User: How does a binder grip a β-sheet face where exposed hydrophobic side chains and glycines lie among charged residues? My target is an aegerolysin-type hemolysin from Sordariomycetidae, and my binder is a nanobody.

Target: MTTATIAHGSVGEAASRSVTILVANFTDDQLELDKESTHLWRGAWGQDTTTPTVIKPGGSVLWRCRSYSVGQGIEGSVTYHFAGEIPHDKARFTWKSRVFGPNKYDAVTSRKECKIAVEGGGGLHALVAFIVATRESG

Starting nanobody: QVQLVESGGGLVQAGGSLRLSCAASGFTFPIFYMAWYRQAPGKEREWVAAILVNFDKPKYADSVKGRFTISRDNAKNTVYLQMNSLKPEDTAVYYCYVLTIRDYWGQGTQVTVSA

Folding the sequences together gives this model.
């Protein structure tokens, strides 16, 4: 375990833990935020960040969550739907930075031709990537 | 200090080729997503191509598929854009883009394609 000394680079109150969530949309369809699906059960949103309403094909977005209380983790979820034909397929992303134990992430999609890979996400100040992509045949 | 340095732009005749490079340095967090964007005068900046560090299948905008190839050299933290069969409508400032703990943009490199 490395206890990082914040000698500089901190602005305002220092967070005890944080999660930066990156979503890359490597599909051909726009991802659109499901209304009222954004939840943050533990922690607080980072300054001027929340789940974006649109993730364009080929593009990427990010948002950040933080905790300023030593005994409080971070836990949230969001669902996006694929633009196009009704009923819309969906992708759900869940992130957890726990006080004890490893961070946990979950990503599921109803679109059978797609998968969601999860990369990174370790540590007290985590950076996790969810990659939504078309499944490869082979 | 984080830096993105583009190079390789210039003036080229239609049908020609150019290879853009973007050298990334000073990052303390992993880089997951690298991309090229472009902006023509009077237009919005548009996405051109993207590549993921741990995923070897790049993605392209429809307007450049089959003509442009994005690639990376992880040892040098450098991303390339090979642009073939260039058209006058490809004329733009091309920007390197890196997404990690936050987004970073390069200064841009001018590509001009003459008829």
């Amino acid at each position: 375990m490395t206890t990082a000394t914040i000698a500089h680079g901190s602005v305002g109150e220092a967070a005890s833990r944080s999660v930066t969530i990156l979503v890359a949309n490597f599909t051909d369809d726009q991802l659109e935020l499901d209304k009222e699906s954004t939840h943050l059960w533990r922690g607080a949103w980072g300054q001027d960040t929340t789940t974006p309403t649109v993730i364009k094909p080929g593009g990427s977005v990010l948002w950040r969550c933080r905790s300023y209380s030593v005994g409080q983790g971070i836990e949230g979820s969001v669902t996006y739907h694929f633009a196009g034909e009704i009923p819309h397929d969906k992708a759900r992303f869940t992130w957890k930075s726990r006080v004890f134990g490893p961070n946990k992430y979950d990503a599921v999609t109803s679109r059978k031709e797609c998968k969601i890979a999860v990369e990174g996400g370790g540590g007290l100040h985590a950076l996790v990537a969810f990659i939504v992509a078309t499944r490869e045949s082979g | 200090q984080v830096q993105l340095v583009e190079s390789g732009g210039g003036l080229v005749q239609a049908g020609g080729s150019l290879r853009l490079s973007c050298a990334a340095s000073g990052f303390t967090f992993p880089i997951f997503y690298m991309a090229w964007y472009r902006q023509a005068p009077g237009k919005e900046r548009e996405w051109v191509a993207a590549i993921l560090v741990n995923f070897d299948k790049p993605k392209y905008a429809d307007s450049v598929k089959g003509r442009f190839t994005i690639s990376r050299d992880n040892a040098k933290n450098t991303v390339y854009l090979q642009m073939n069969s260039l058209k006058p409508e490809d004329t733009a400032v091309y920007y390197c883009y890196v997404l990690t703990i936050r987004d970073y943009w390069g200064q841009g490199t001018q590509v001009t394609v003459s008829a």

Model: It has to cover the greasy surface while satisfying the polar groups it buries. Initially, binder Tyr33, Ala50, Leu52 and Lys59 surround target Phe26, while binder Tyr33 and Trp47 hydrogen-bond to the backbone of target Gly58. Numbering is sequential along each chain, not an antibody scheme. All structures and outcomes here are computed, not measured. Each variant is compared with its parent, the best design so far.

User: For binding, is P58T an upgrade or a downgrade?

Model: A predicted upgrade, and it becomes the parent. In CDR2, Pro58 grazes target Phe26, whereas Thr58 has no stable contact. The nanobody shifts, bringing its Phe32, Leu52 and Asn54 against target Leu62, Ala24 and Leu127, respectively, while other contacts lapse. The benefit may come indirectly from a freer backbone.

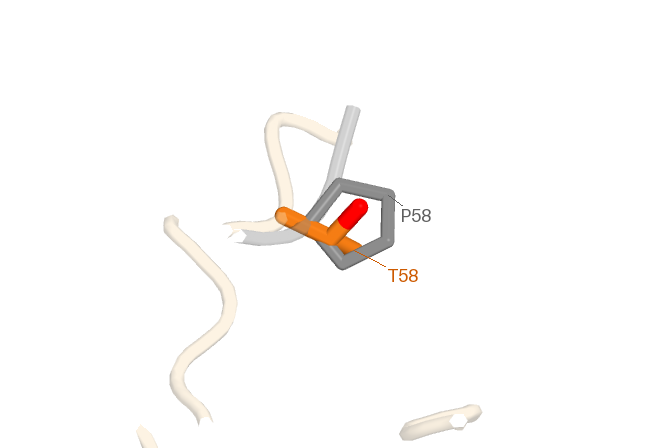
P58T, with the old side chain gray and the new orange; target residues, blue elsewhere, are too distant to draw. In every panel, a dashed line is a polar contact in that particular model; the text follows the consensus of the predictions, so the two can differ.

User: Describe how the Y33A, F55S, T58A variant binds.

Model: Far more weakly than the parent, by prediction, with no reliable pose. It removes the Tyr33 hydrogen bond and the Phe55 ring that covers target Glu119, Leu127 and Ala129. Losing both aromatics is a plausible cause, though the mutations cannot be separated.

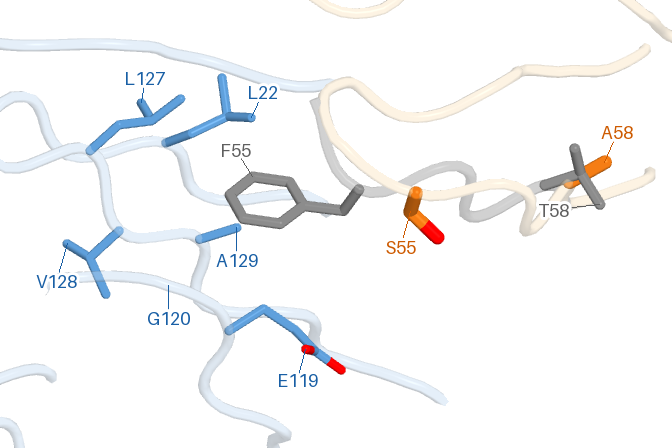
F55S and T58A on the parent's pose, with target Glu119, Leu127 and Ala129.

User: Claim: the N54Q, T100D, I101V variant is a better binder. Agree or disagree?

Model: Disagree; it is predicted to bind much worse. Binder residue 54 still rests on target Leu127, and CDR3 residues 100 and 101 still skim target Leu62. These contacts do not explain the drop.

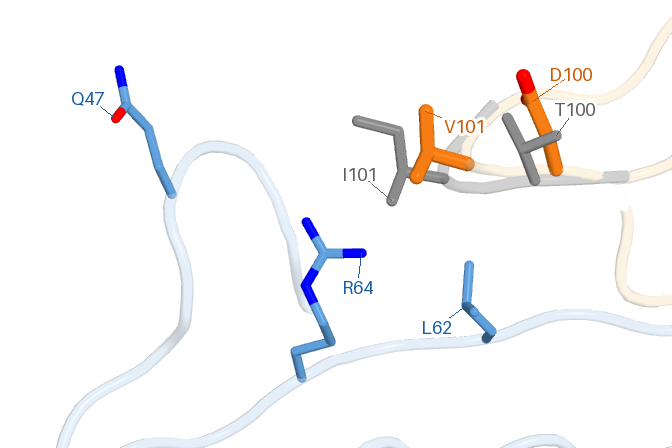
I101V and T100D with target Gln47, Leu62 and Arg64.

User: Rate L52G, K59R and Y97R together.

Model: Very harmful, the predictions suggest, and the placement becomes uncertain. Binder Leu52 lies on target Leu22, Ala24, Phe26 and Ile131, a patch glycine cannot cover. The arginines replace residues touching target Phe26 and, lightly, Ser60, and may share the blame.

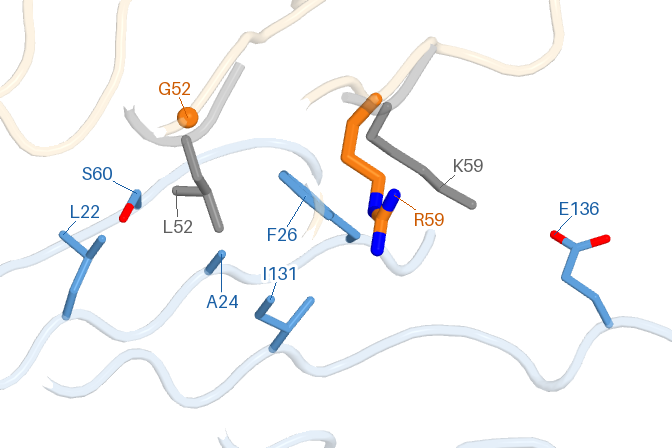
K59R and L52G on the parent's pose, with target Ala24, Phe26 and Ile131.

User: Evaluate L52Y, L99W and T100N.

Model: This variant is expected to underperform the parent badly, and has no convincing pose. Binder Leu52 already meets the hydrophobic patch and Leu99 lies against target Ser60 and Val61, so larger rings may not fit. T100N, near target Leu62, could also contribute.

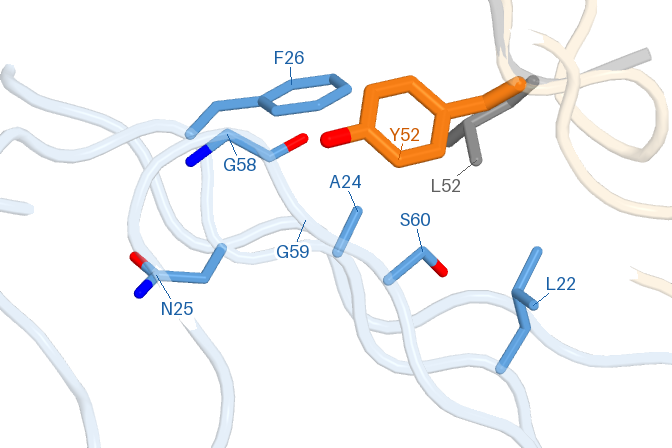
L52Y on the parent's pose, with target Leu22, Ala24 and Phe26.

User: Does the F55Y variant bind more tightly?

Model: Yes, it is modelled as tighter and becomes the parent. This CDR2 ring stays on target Glu119 but trades target Leu127 and Ala129 for Ile131. As the pose shifts, binder Phe29 and Phe32 take over the vacated residues. A hydroxyl probably suits the acidic neighbor better than a bare ring does.

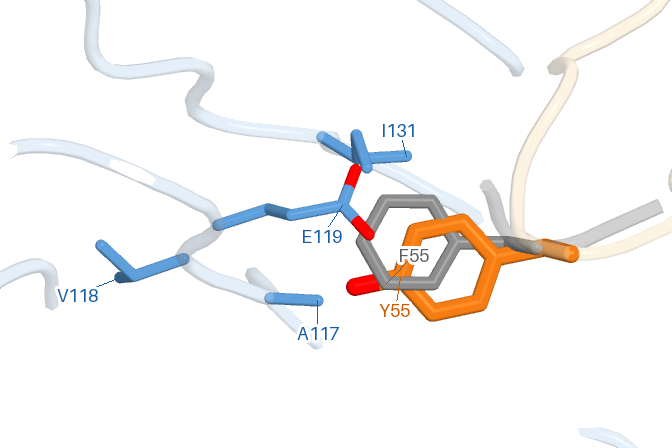
F55Y with target Ala117, Glu119 and Ile131.

User: Is Y33T with L52Y and I101Y an upgrade or a downgrade?

Model: A large predicted downgrade, without a dependable pose. Binder Tyr33 and Leu52 both press on target Phe26, while binder Ile101 meets target Thr20 and Leu127. Reshaping both areas at once probably spoils the fit.

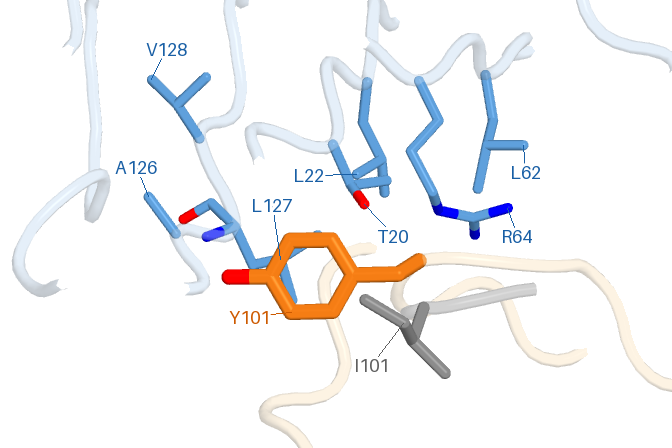
I101Y on the parent's pose, with target Thr20, Arg64 and Leu127.

User: Describe how the T100I variant binds.

Model: Its computed binding is far weaker than the parent's. Binder Thr100 only brushes target Leu22, Leu62 and Leu127, yet isoleucine leaves no trustworthy pose. Despite those greasy neighbors, a small hydroxyl side chain may be needed to shape CDR3.

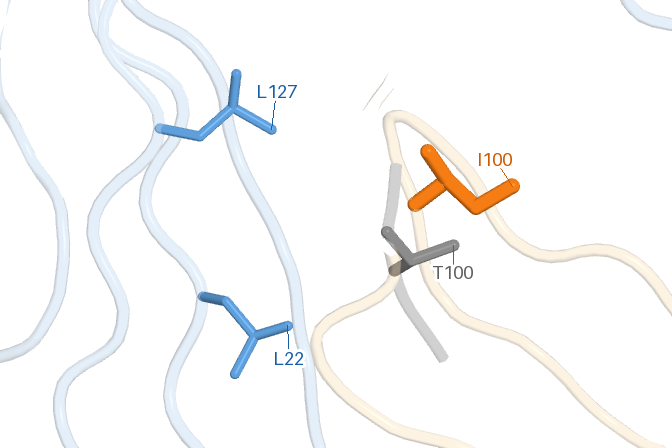
T100I with target Leu22 and Leu127.

User: Claim: L52R, L99W and I101R improve binding. Agree or disagree?

Model: Disagree; predicted binding is much worse, and the pose is unresolved. Binder Arg52 would bring charge to target Phe26 and Ile131, and binder Arg101 would approach the like-charged target Arg64. The tryptophan could also crowd target Leu22 and Leu62. Any of these might be responsible.

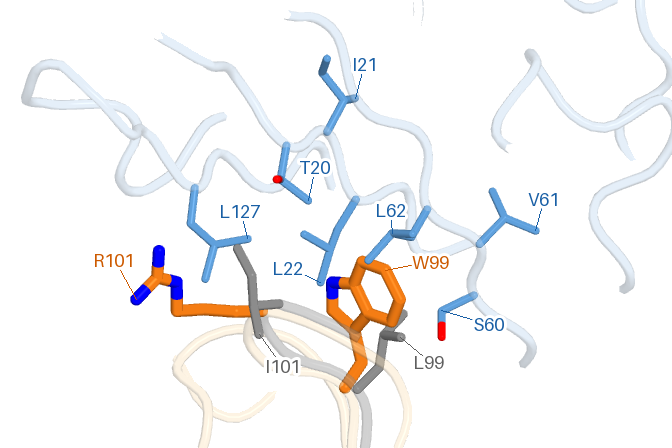
L99W and I101R on the parent's pose, with target Thr20, Leu22 and Leu62.

User: Rate N54Y.

Model: Most likely neutral, by prediction, so the parent stays. Binder Asn54 hydrogen-bonds to target Glu119, which tyrosine hardly reaches. That bond appears dispensable.

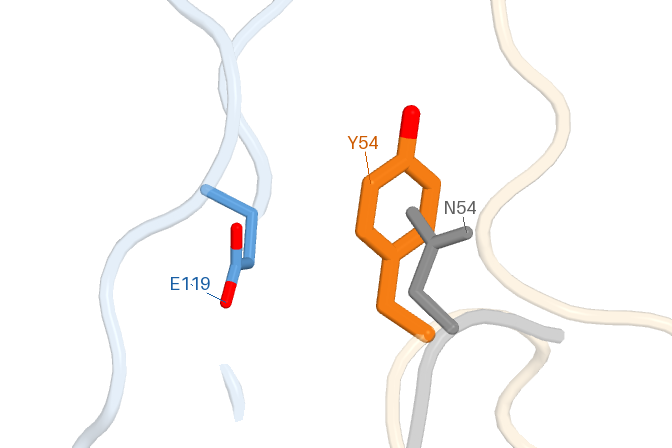
N54Y with target Glu119.

User: Evaluate F29Y.

Model: It is expected to roughly match the parent and is not kept. Either CDR1 ring rests on target Leu127, and the hydroxyl adds no evident interaction.

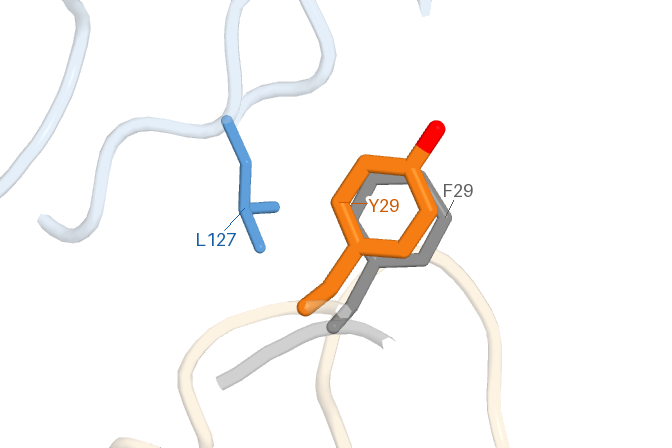
F29Y with target Leu127.

User: Does the Y33F, R102S variant bind more tightly?

Model: No, far less tightly in the prediction. Binder Phe33 keeps the ring's packing but loses the hydrogen bond to target Gly58. Binder residue 102 touches the target only lightly either way. That points to the missing hydroxyl, although Y33F is not isolated.

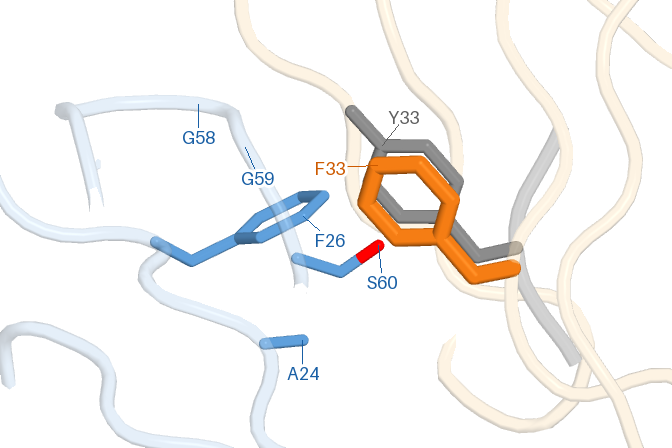
Y33F with target Phe26, Gly58, Gly59 and Ser60.

User: Is Y33S with Y55W an upgrade or a downgrade?

Model: A predicted downgrade. Binder Ser33 merely grazes target Ser60, and Trp55 moves onto target Leu127 and Ala129. In the shifted pose, binder Tyr37 bonds to the backbone of target Pro57 and Gly59. That apparently cannot offset losing the bonds from binder Tyr33 and Trp47 to target Gly58.

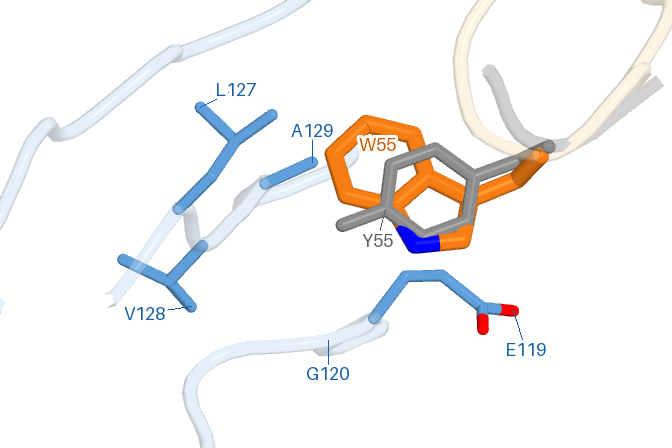
Y55W with target Glu119, Gly120, Leu127 and Ala129.

User: Describe how the K57R, R102N, D103Q variant binds.

Model: More tightly than the parent, as modelled, so all three carry forward. Binder Arg57 keeps lysine's contact with target Phe26 and adds a hydrogen bond to the backbone of target Thr134. Two largely idle CDR3 positions engage: Asn102 bonds to target Arg64, and Gln103 leans on target Leu62. Binder Tyr97 also bonds to target Ser60. No single mutation can take the credit.

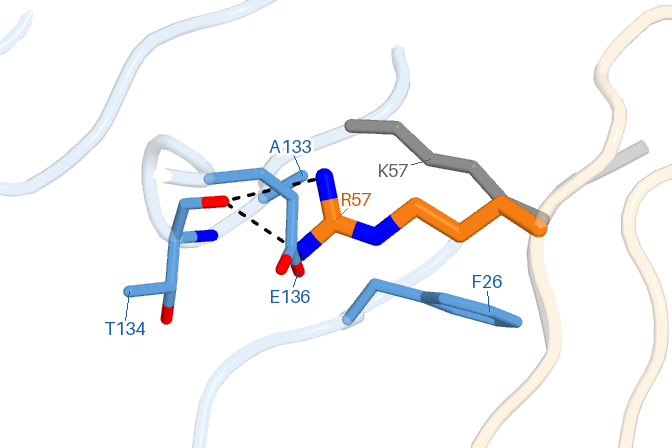
K57R with target Phe26, Thr134 and Glu136.

User: Claim: T100S with I101D makes a better binder. Agree or disagree?

Model: Agree, it is predicted to bind better, and both are kept. Binder Ser100, like threonine, makes only glancing contact. Asp101 retains its backbone hydrogen bond to target Arg64 and exchanges packing on target Thr20 for Leu127, while binder Gln103 gains a bond to the backbone of target Ser60. Negative charge near the arginine may help, though no salt bridge appears.

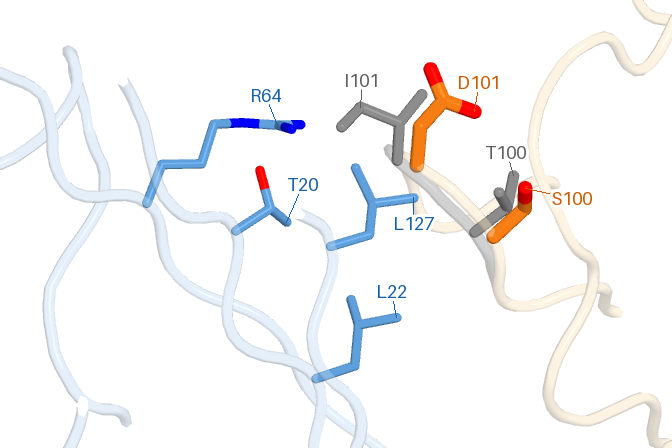
I101D and T100S with target Thr20, Leu22, Arg64 and Leu127.

User: Rate N54S with D101G.

Model: Most likely harmful to predicted binding, so neither is kept. Binder Ser54 still bonds to target Glu119, and the Gly101 backbone to target Arg64, but both positions lose their packing. Binder Gln103 also loses its bond to target Ser60, perhaps because glycine loosens the loop.

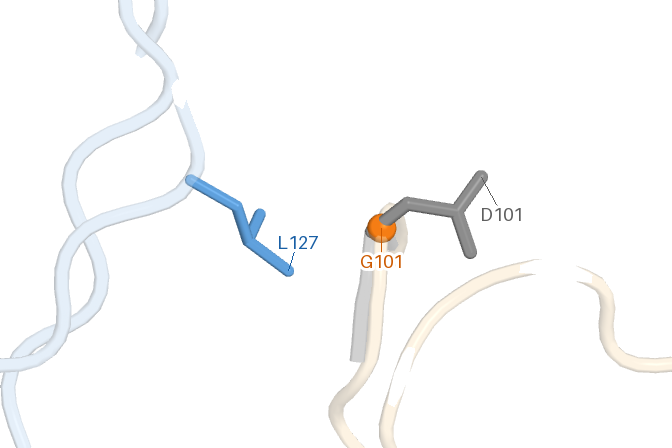
D101G with target Leu127.

User: Which design is best overall, and what does this target want?

Model: The best carries F55Y, K57R, P58T, T100S, I101D, R102N and D103Q. It is predicted to bind far better than the start, with a confidently modelled interface.

Final nanobody: QVQLVESGGGLVQAGGSLRLSCAASGFTFPIFYMAWYRQAPGKEREWVAAILVNYDRTKYADSVKGRFTISRDNAKNTVYLQMNSLKPEDTAVYYCYVLSDNQYWGQGTQVTVSA

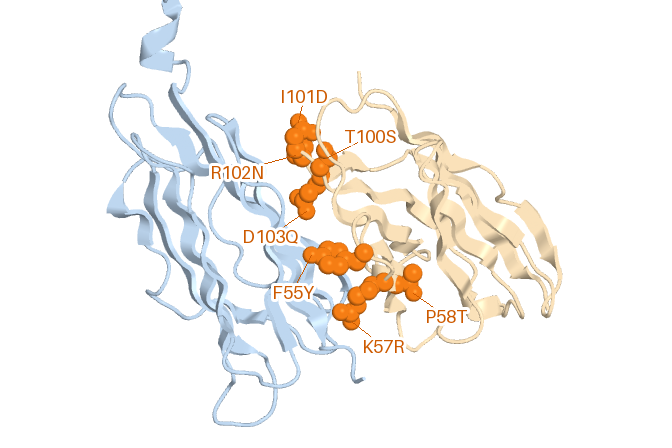
The final complex, with the target pale blue, the binder pale orange and mutated side chains as orange spheres.

The predictions favor a hydrophobic center with a polar rim. At the center, binder Tyr33 supplies a ring for target Phe26 and, alongside binder Trp47, a hydrogen bond to target Gly58. Leucines suit binder positions 52 and 99, and aromatics at 29 and 32 cover target Leu127.

On the rim, they favor hydrogen bonds and complementary charge. Binder Tyr55 bonds to target Glu119, binder Arg57 and Lys59 form salt bridges with target Glu136 and Asp28, and binder Tyr97, Asp101, Asn102 and Gln103 engage target Ser60 or Arg64. Threonine is preferred to proline at binder position 58, and serine or threonine suits 100.

They disfavor isoleucine at binder position 100. On the less direct evidence of combined mutations, they also disfavor replacing binder Tyr33, putting glycine, tyrosine or arginine at 52, and enlarging Leu99 to tryptophan.